The nanobody covered a surface of a bacterial XRE family transcriptional regulator made up of a loop near the N-terminus, neighbouring helices and a short stretch of loop beyond them. All structures and binding effects described here were predicted by computation rather than measured.

Target sequence: MTAEPEERAEAQSTERNHGPQPIAALLERHGLKPSQLVEASGEQLTHKMVARAVKGRELTANVRGKVLRALNAASGESYAERDLFTYTPRS

Starting nanobody sequence: EVQLVESGGGLVQAGGSLRLSCAASGSIGSIDDMGWYRQAPGKQRVVVASITSDGTTLYSNSVKGRFTISRDNAKNTVYLQMNSLKPEDTAVYYCWLFLDWYSYVWGQGTQVTVSS

Predicted structure:
Amino acid sequence: MTAEPEERAEAQSTERNHGPQPIAALLERHGLKPSQLVEASGEQLTHKMVARAVKGRELTANVRGKVLRALNAASGESYAERDLFTYTPRS
Amino acid sequence: EVQLVESGGGLVQAGGSLRLSCAASGSIGSIDDMGWYRQAPGKQRVVVASITSDGTTLYSNSVKGRFTISRDNAKNTVYLQMNSLKPEDTAVYYCWLFLDWYSYVWGQGTQVTVSS
Repeated sequence: MTAEPEERAEAQSTERNHGPQPIAALLERHGLKPSQLVEASGEQLTHKMVARAVKGRELTANVRGKVLRALNAASGESYAERDLFTYTPRS
Repeated sequence: EVQLVESGGGLVQAGGSLRLSCAASGSIGSIDDMGWYRQAPGKQRVVVASITSDGTTLYSNSVKGRFTISRDNAKNTVYLQMNSLKPEDTAVYYCWLFLDWYSYVWGQGTQVTVSS
């Protein structure tokens, strides 16, 4: 089956891919679906942002922060960014 | 509704090889990333390897050069060839498939035990 052509080509040519991230295992541990992070967020977190977080497509510091806060709100935990992601891009 | 069937685990001596398979069936839609995580006793589930729909592979440092991930898109199947196995590779191995751009599914896990 096909991905949308422009998004697929852009993702393959421009984005860093760090592979699946620790956040995927944390979601499983807490029985949380990506949609529950979107629902728990008050910061315009989207399903696409959570999908990128899980797959390890590089996120900006701002978006990683949104994902972290959403996970902490949904899980009731106090995770730090290094618990969710294996990378820290410069911006 | 998607079902994952994992196979290929078992008991093997150090230095040996195993090949894990994970096949998806049901109302799959499109499959994006596939991968393998593992969970050793008393530890957290961690990524081992992944492969994108266009075949780009990534490996954790602990398995690079020993494990090879591959996929067969026609069969909706991901494989993990594990060579030069060490006792520290002992874990439950979980396949993981990302579906429809926004959701994913875990397998039930298969035990791999590497004896010294």

Residues are numbered sequentially along each chain, not by an antibody scheme. Binder Y37, V47, S50 and W96 gathered around P20 in the target's loop, and Y37 hydrogen-bonded to the backbone of target Q21. Binder D32 and D33, in CDR1, formed salt bridges with target K55 and R57, respectively, while CDR3 and framework W106 lay across the helices. Each candidate carried mutations made on the working design, the best up to that point, and was compared with it.

The variant with S50V in CDR2 and Y104N in CDR3 showed far poorer predicted binding. Binder S50 had rested against target P20, and Y104 against target P34 and V54. The candidate could not be placed reliably, so crowding by the branched valine and loss of the aromatic surface were only possible causes. The starting sequence remained the working design.

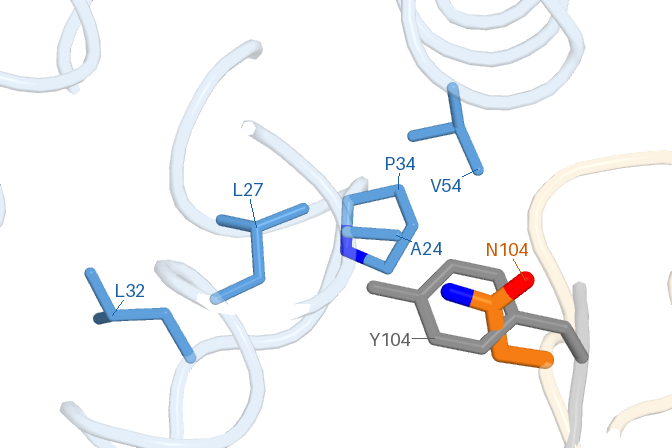
Y104N overlaid on the earlier pose near target A24, P34 and V54, with the old side chain gray, the new one orange and target residues blue. Only one of the repeated predictions is pictured each time, with dashes for its possible hydrogen bonds; only those that persist from model to model count as bonds in the text.

Y102F and Y104Q, both in CDR3, were predicted to render the binder more potent at binding the target. Y102 had lain against target H47 and K48, whereas F102 only grazed target P34. Q104 gave up the tyrosine's contacts but settled against target A24 and hydrogen-bonded to its backbone. Framework R45 and W106 gained contact with target A25, although R45 lost its packing and salt bridge with target E28. The new hydrogen bond may have helped, but neither mutation was isolated. Both entered the working design.

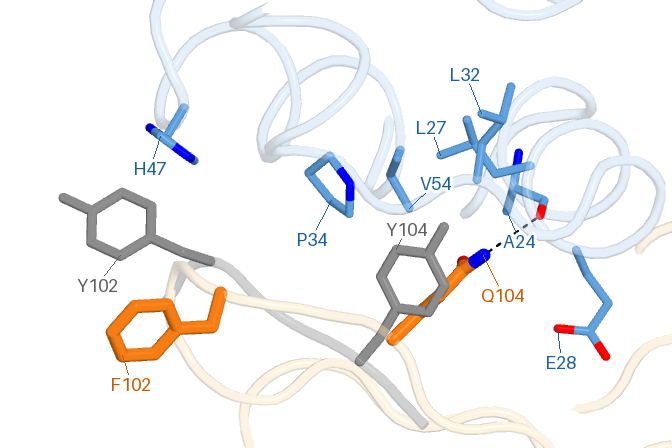
Y104Q and Y102F with target A24, E28, P34, H47 and V54.

For F102L with Q104R, the computed verdict was a greatly impaired binder, with no dependable pose. Arginine replaced the amide that bonded to target A24 with a longer, charged group, which may have fitted poorly. Leucine also removed a ring that had only light contact with target P34.

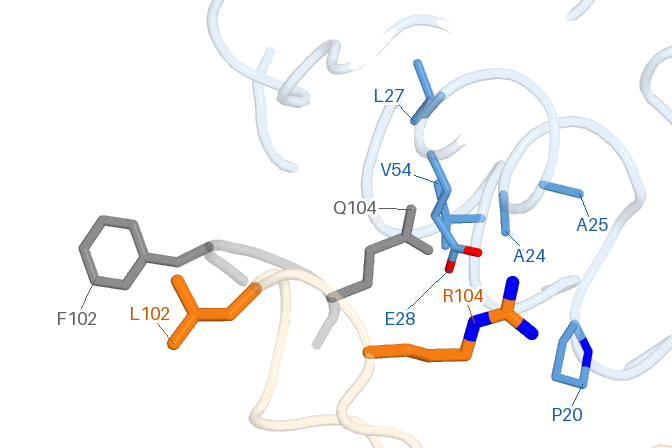
Q104R and F102L with target P20, A24, E28 and V54.

The variant with F98M and D100E in CDR3 showed better predicted binding. M98 met target A51, V54 and K55, as the phenylalanine had. D100 had brushed target K55, and E100 made no lasting contact. Meanwhile, binder F102 came to rest against target H47, K48 and A51. The flexible methionine may have let CDR3 settle more closely, although the glutamate could also have contributed. Both mutations were carried forward.

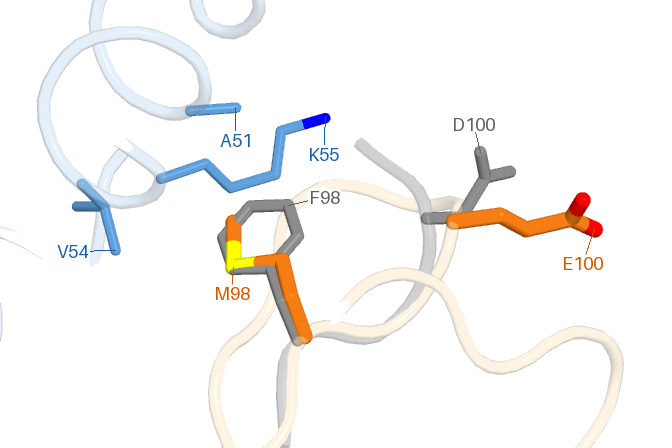
F98M and D100E with target A51, V54 and K55.

T52S in CDR2 and W96N in CDR3 were expected to make the binder much less potent. No reliable complex emerged. T52 had only skimmed target N17 and R57, whereas W96 had spanned target P20 and V54. Replacing that broad ring with a small polar amide seemed the likelier cause.

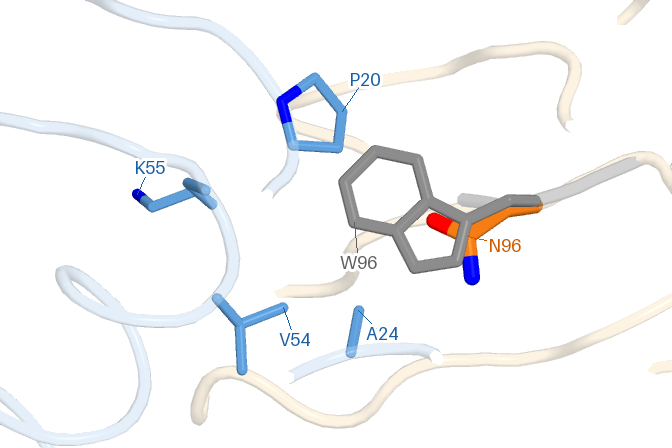
W96N overlaid on the earlier pose near target P20, A24, V54 and K55.

T52I with Q104S was judged, by prediction, a severely impaired binder, and its position was unresolved. Serine was probably too short to reproduce the glutamine's bond to target A24, while isoleucine put a larger nonpolar group near target N17 and R57.

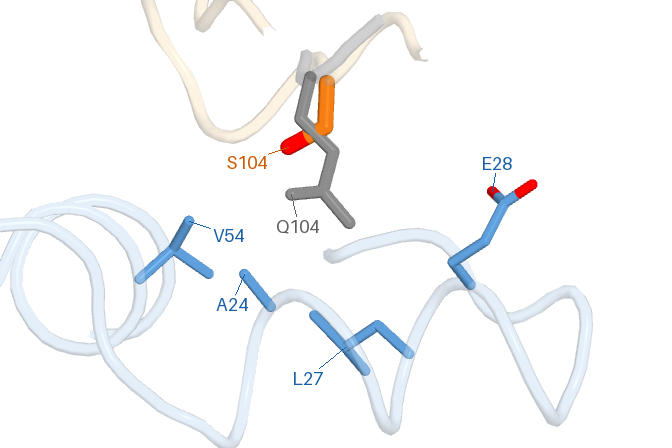
Q104S overlaid on the earlier pose near target A24, L27, E28 and V54.

The D33L and F102Y variant showed far weaker modelled binding, and its pose shifted. L33 touched target P20 and K55 but could not make the aspartate's salt bridge with R57. Y102 retained target A51 while losing H47 and K48. Either the missing charge or the added hydroxyl could have displaced the binder.

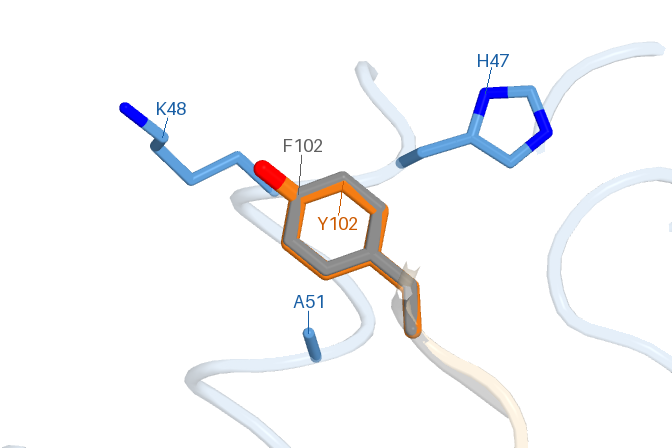
F102Y with target H47, K48 and A51.

D33R and W96Q were predicted to lower potency sharply, leaving no trustworthy pose. Arginine put a positive charge where aspartate had faced target K55 and R57, which would be expected to repel them. Glutamine also removed the ring that had covered target P20 and V54.

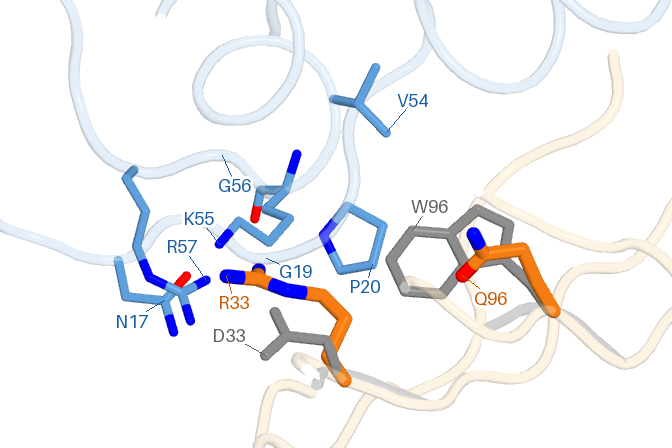
D33R and W96Q overlaid on the earlier pose near target P20, V54, K55 and R57.

For S50L with Q104M, the prediction was a heavily impaired binder that could not be docked with confidence. Leucine may have been too bulky beside target P20. Methionine had roughly the reach of glutamine but no side-chain donor for the backbone of target A24.

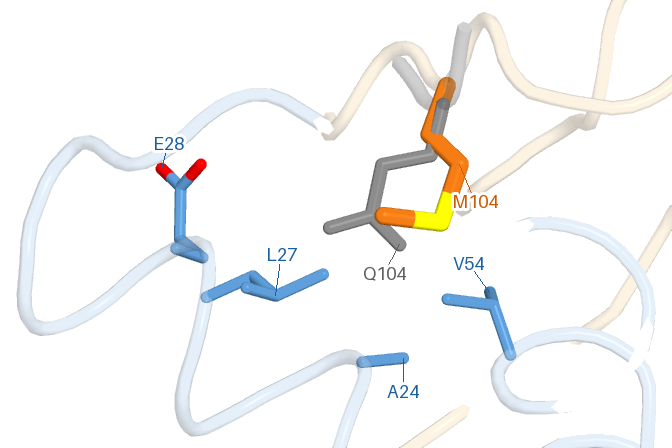
Q104M overlaid on the earlier pose near target A24, L27, E28 and V54.

The variant with L58E in CDR2 and the reversion M98F showed much poorer predicted binding and no settled pose. L58 had lain against target N17 and H18. Because F98 had been compatible with binding in earlier models, suspicion fell mainly on the charge introduced at binder position 58.

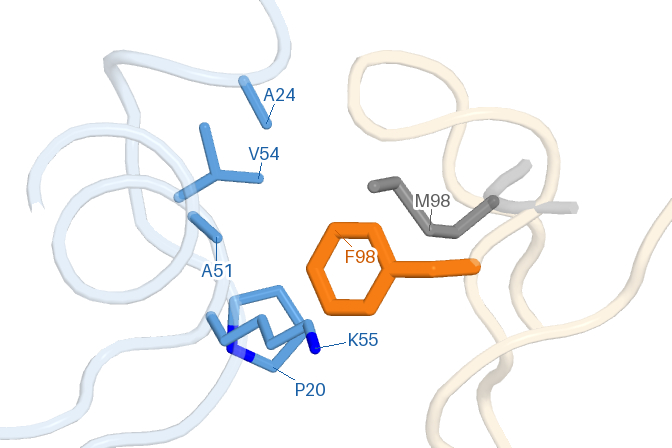
M98F with target P20, A51, V54 and K55.

L58E and Q104A were expected to leave the binder far less potent, and its placement was uncertain. Glutamate replaced the nonpolar surface facing target N17 and H18, and alanine lacked the side-chain amide that had bonded to target A24. Either loss might have sufficed.

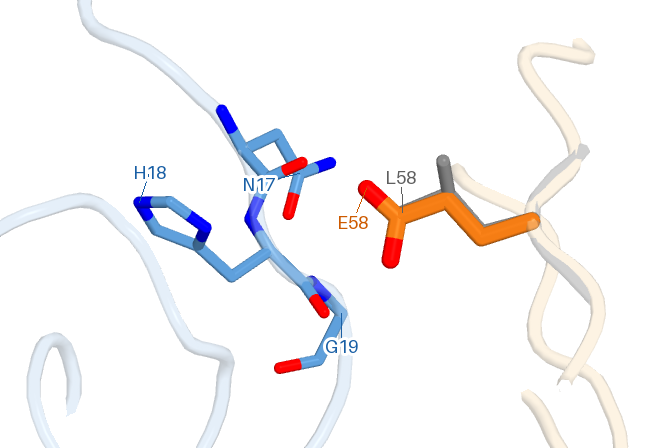
L58E overlaid on the earlier pose near target N17, H18 and G19.

For L58I with F102M, the computed verdict was a roughly equivalent binder. I58 kept target N17 and H18 and also reached G19, while M102 covered target H47, K48 and A51 as phenylalanine had. Both positions apparently accepted another hydrophobic side chain of similar size. The working design was left unchanged.

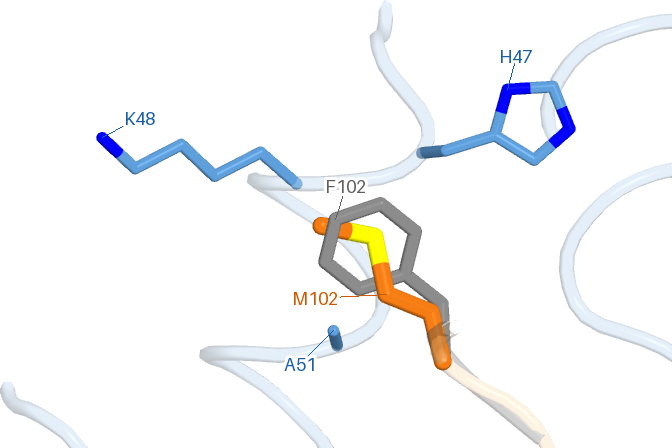
F102M with target H47, K48 and A51.

The D32E and M98S variant showed greatly reduced predicted binding, without a credible pose. Glutamate preserved the charge that had paired with target K55, though its extra length may have altered the geometry. Serine removed most of the side chain covering target A51, V54 and K55, arguably the larger disruption.

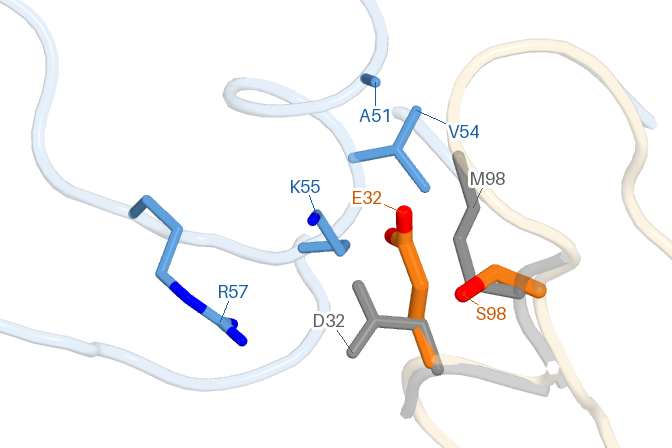
M98S and D32E overlaid on the earlier pose near target A51, V54, K55 and R57.

S50K and F102Y were modelled as making the binder much less potent, and no reliable arrangement was found. Lysine put a long, charged side chain where serine had fitted against target P20. Tyrosine added a hydroxyl to the ring facing target H47, K48 and A51, but the starting design had accommodated it, so lysine seemed the more probable cause.

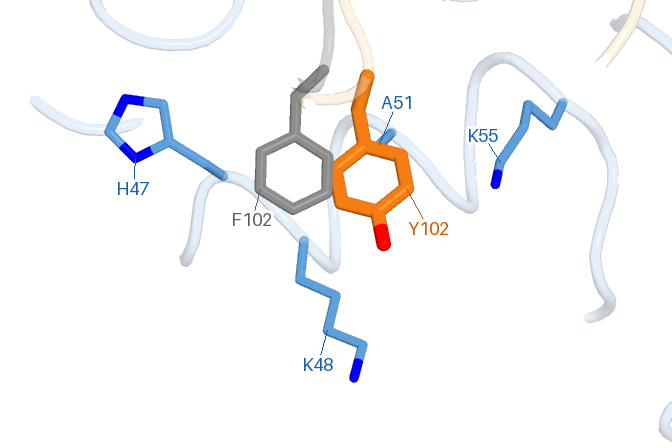
F102Y overlaid on the earlier pose near target H47, K48, A51 and K55.

L58E with F102Y was predicted to be a strongly impaired binder, again with an undetermined pose. Glutamate at position 58 had now fared badly with three different partners, suggesting that target N17 and H18 were better served by a hydrophobic neighbour. A contribution from the tyrosine could not be excluded.

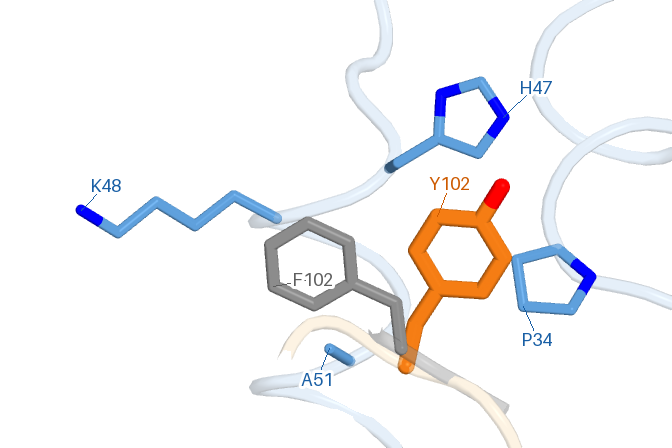
F102Y overlaid on the earlier pose near target P34, H47, K48 and A51.

The S50N and F102L variant showed far poorer computed binding. N50 still touched target P20, and L102 kept target H47 and A51 but lost K48. Leucine may have lacked the reach of phenylalanine or methionine, but this modest change in contacts did not explain so large a drop.

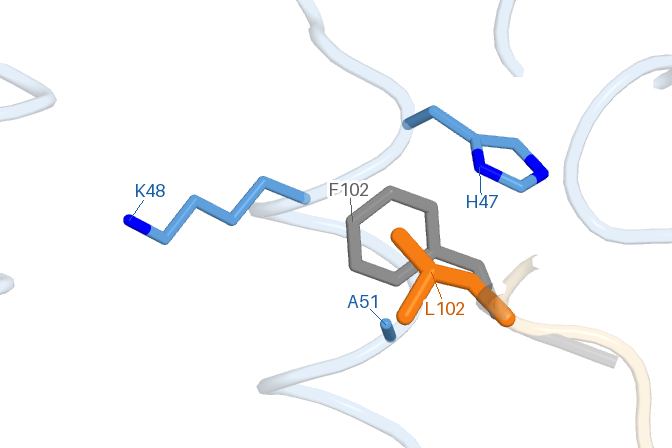
F102L with target H47, K48 and A51.

D32S and S50Y were predicted to reduce potency severely, and the binder had no well-defined position. Serine removed the charge that had paired with target K55, while tyrosine placed a large ring in what appeared to be a tight space beside target P20.

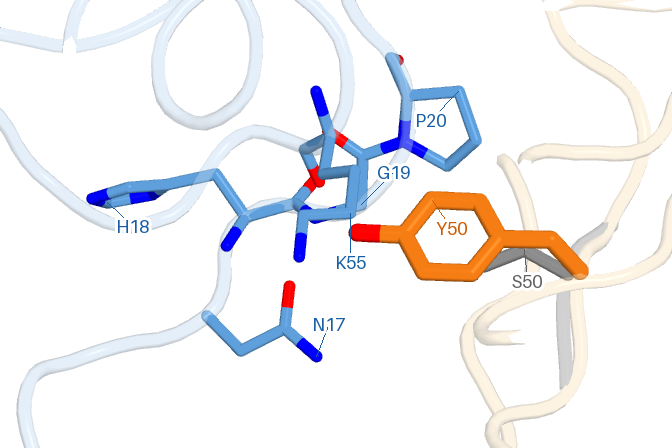
S50Y overlaid on the earlier pose near target N17, H18, G19, P20 and K55.

The best design overall carried F98M, D100E, Y102F and Y104Q, all in CDR3. It was predicted to bind far better than the starting nanobody, through a confidently modelled interface.

Final nanobody sequence: EVQLVESGGGLVQAGGSLRLSCAASGSIGSIDDMGWYRQAPGKQRVVVASITSDGTTLYSNSVKGRFTISRDNAKNTVYLQMNSLKPEDTAVYYCWLMLEWFSQVWGQGTQVTVSS

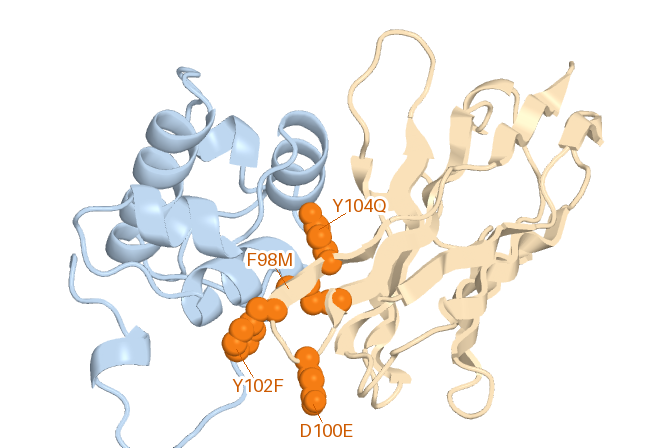
The final complex, with the target pale blue, the binder pale orange and side chains differing from the start as orange spheres.

Taken together, the predictions favored a binder that surrounded target P20 with Y37, V47, a small S50 and a broad W96, and that kept the Y37 bond to the backbone of target Q21. They favored acidic residues at binder positions 32 and 33, opposite target K55 and R57, and leucine or isoleucine at 58, against target N17 and H18. On the helices, the preferred set was methionine at binder position 98 over target A51, V54 and K55, phenylalanine or methionine at 102 over H47, K48 and A51, and glutamine at 104 bonded to A24. Binder R45 and W106 completed the interface around target A25.

The predictions disfavored larger side chains at binder position 50, loss of the acids at 32 and 33, glutamate at 58, smaller polar residues at 96 or 98, tyrosine or leucine in place of F102, and every replacement tried for Q104. Because all mutations were made in pairs, these preferences for single positions remained inferences.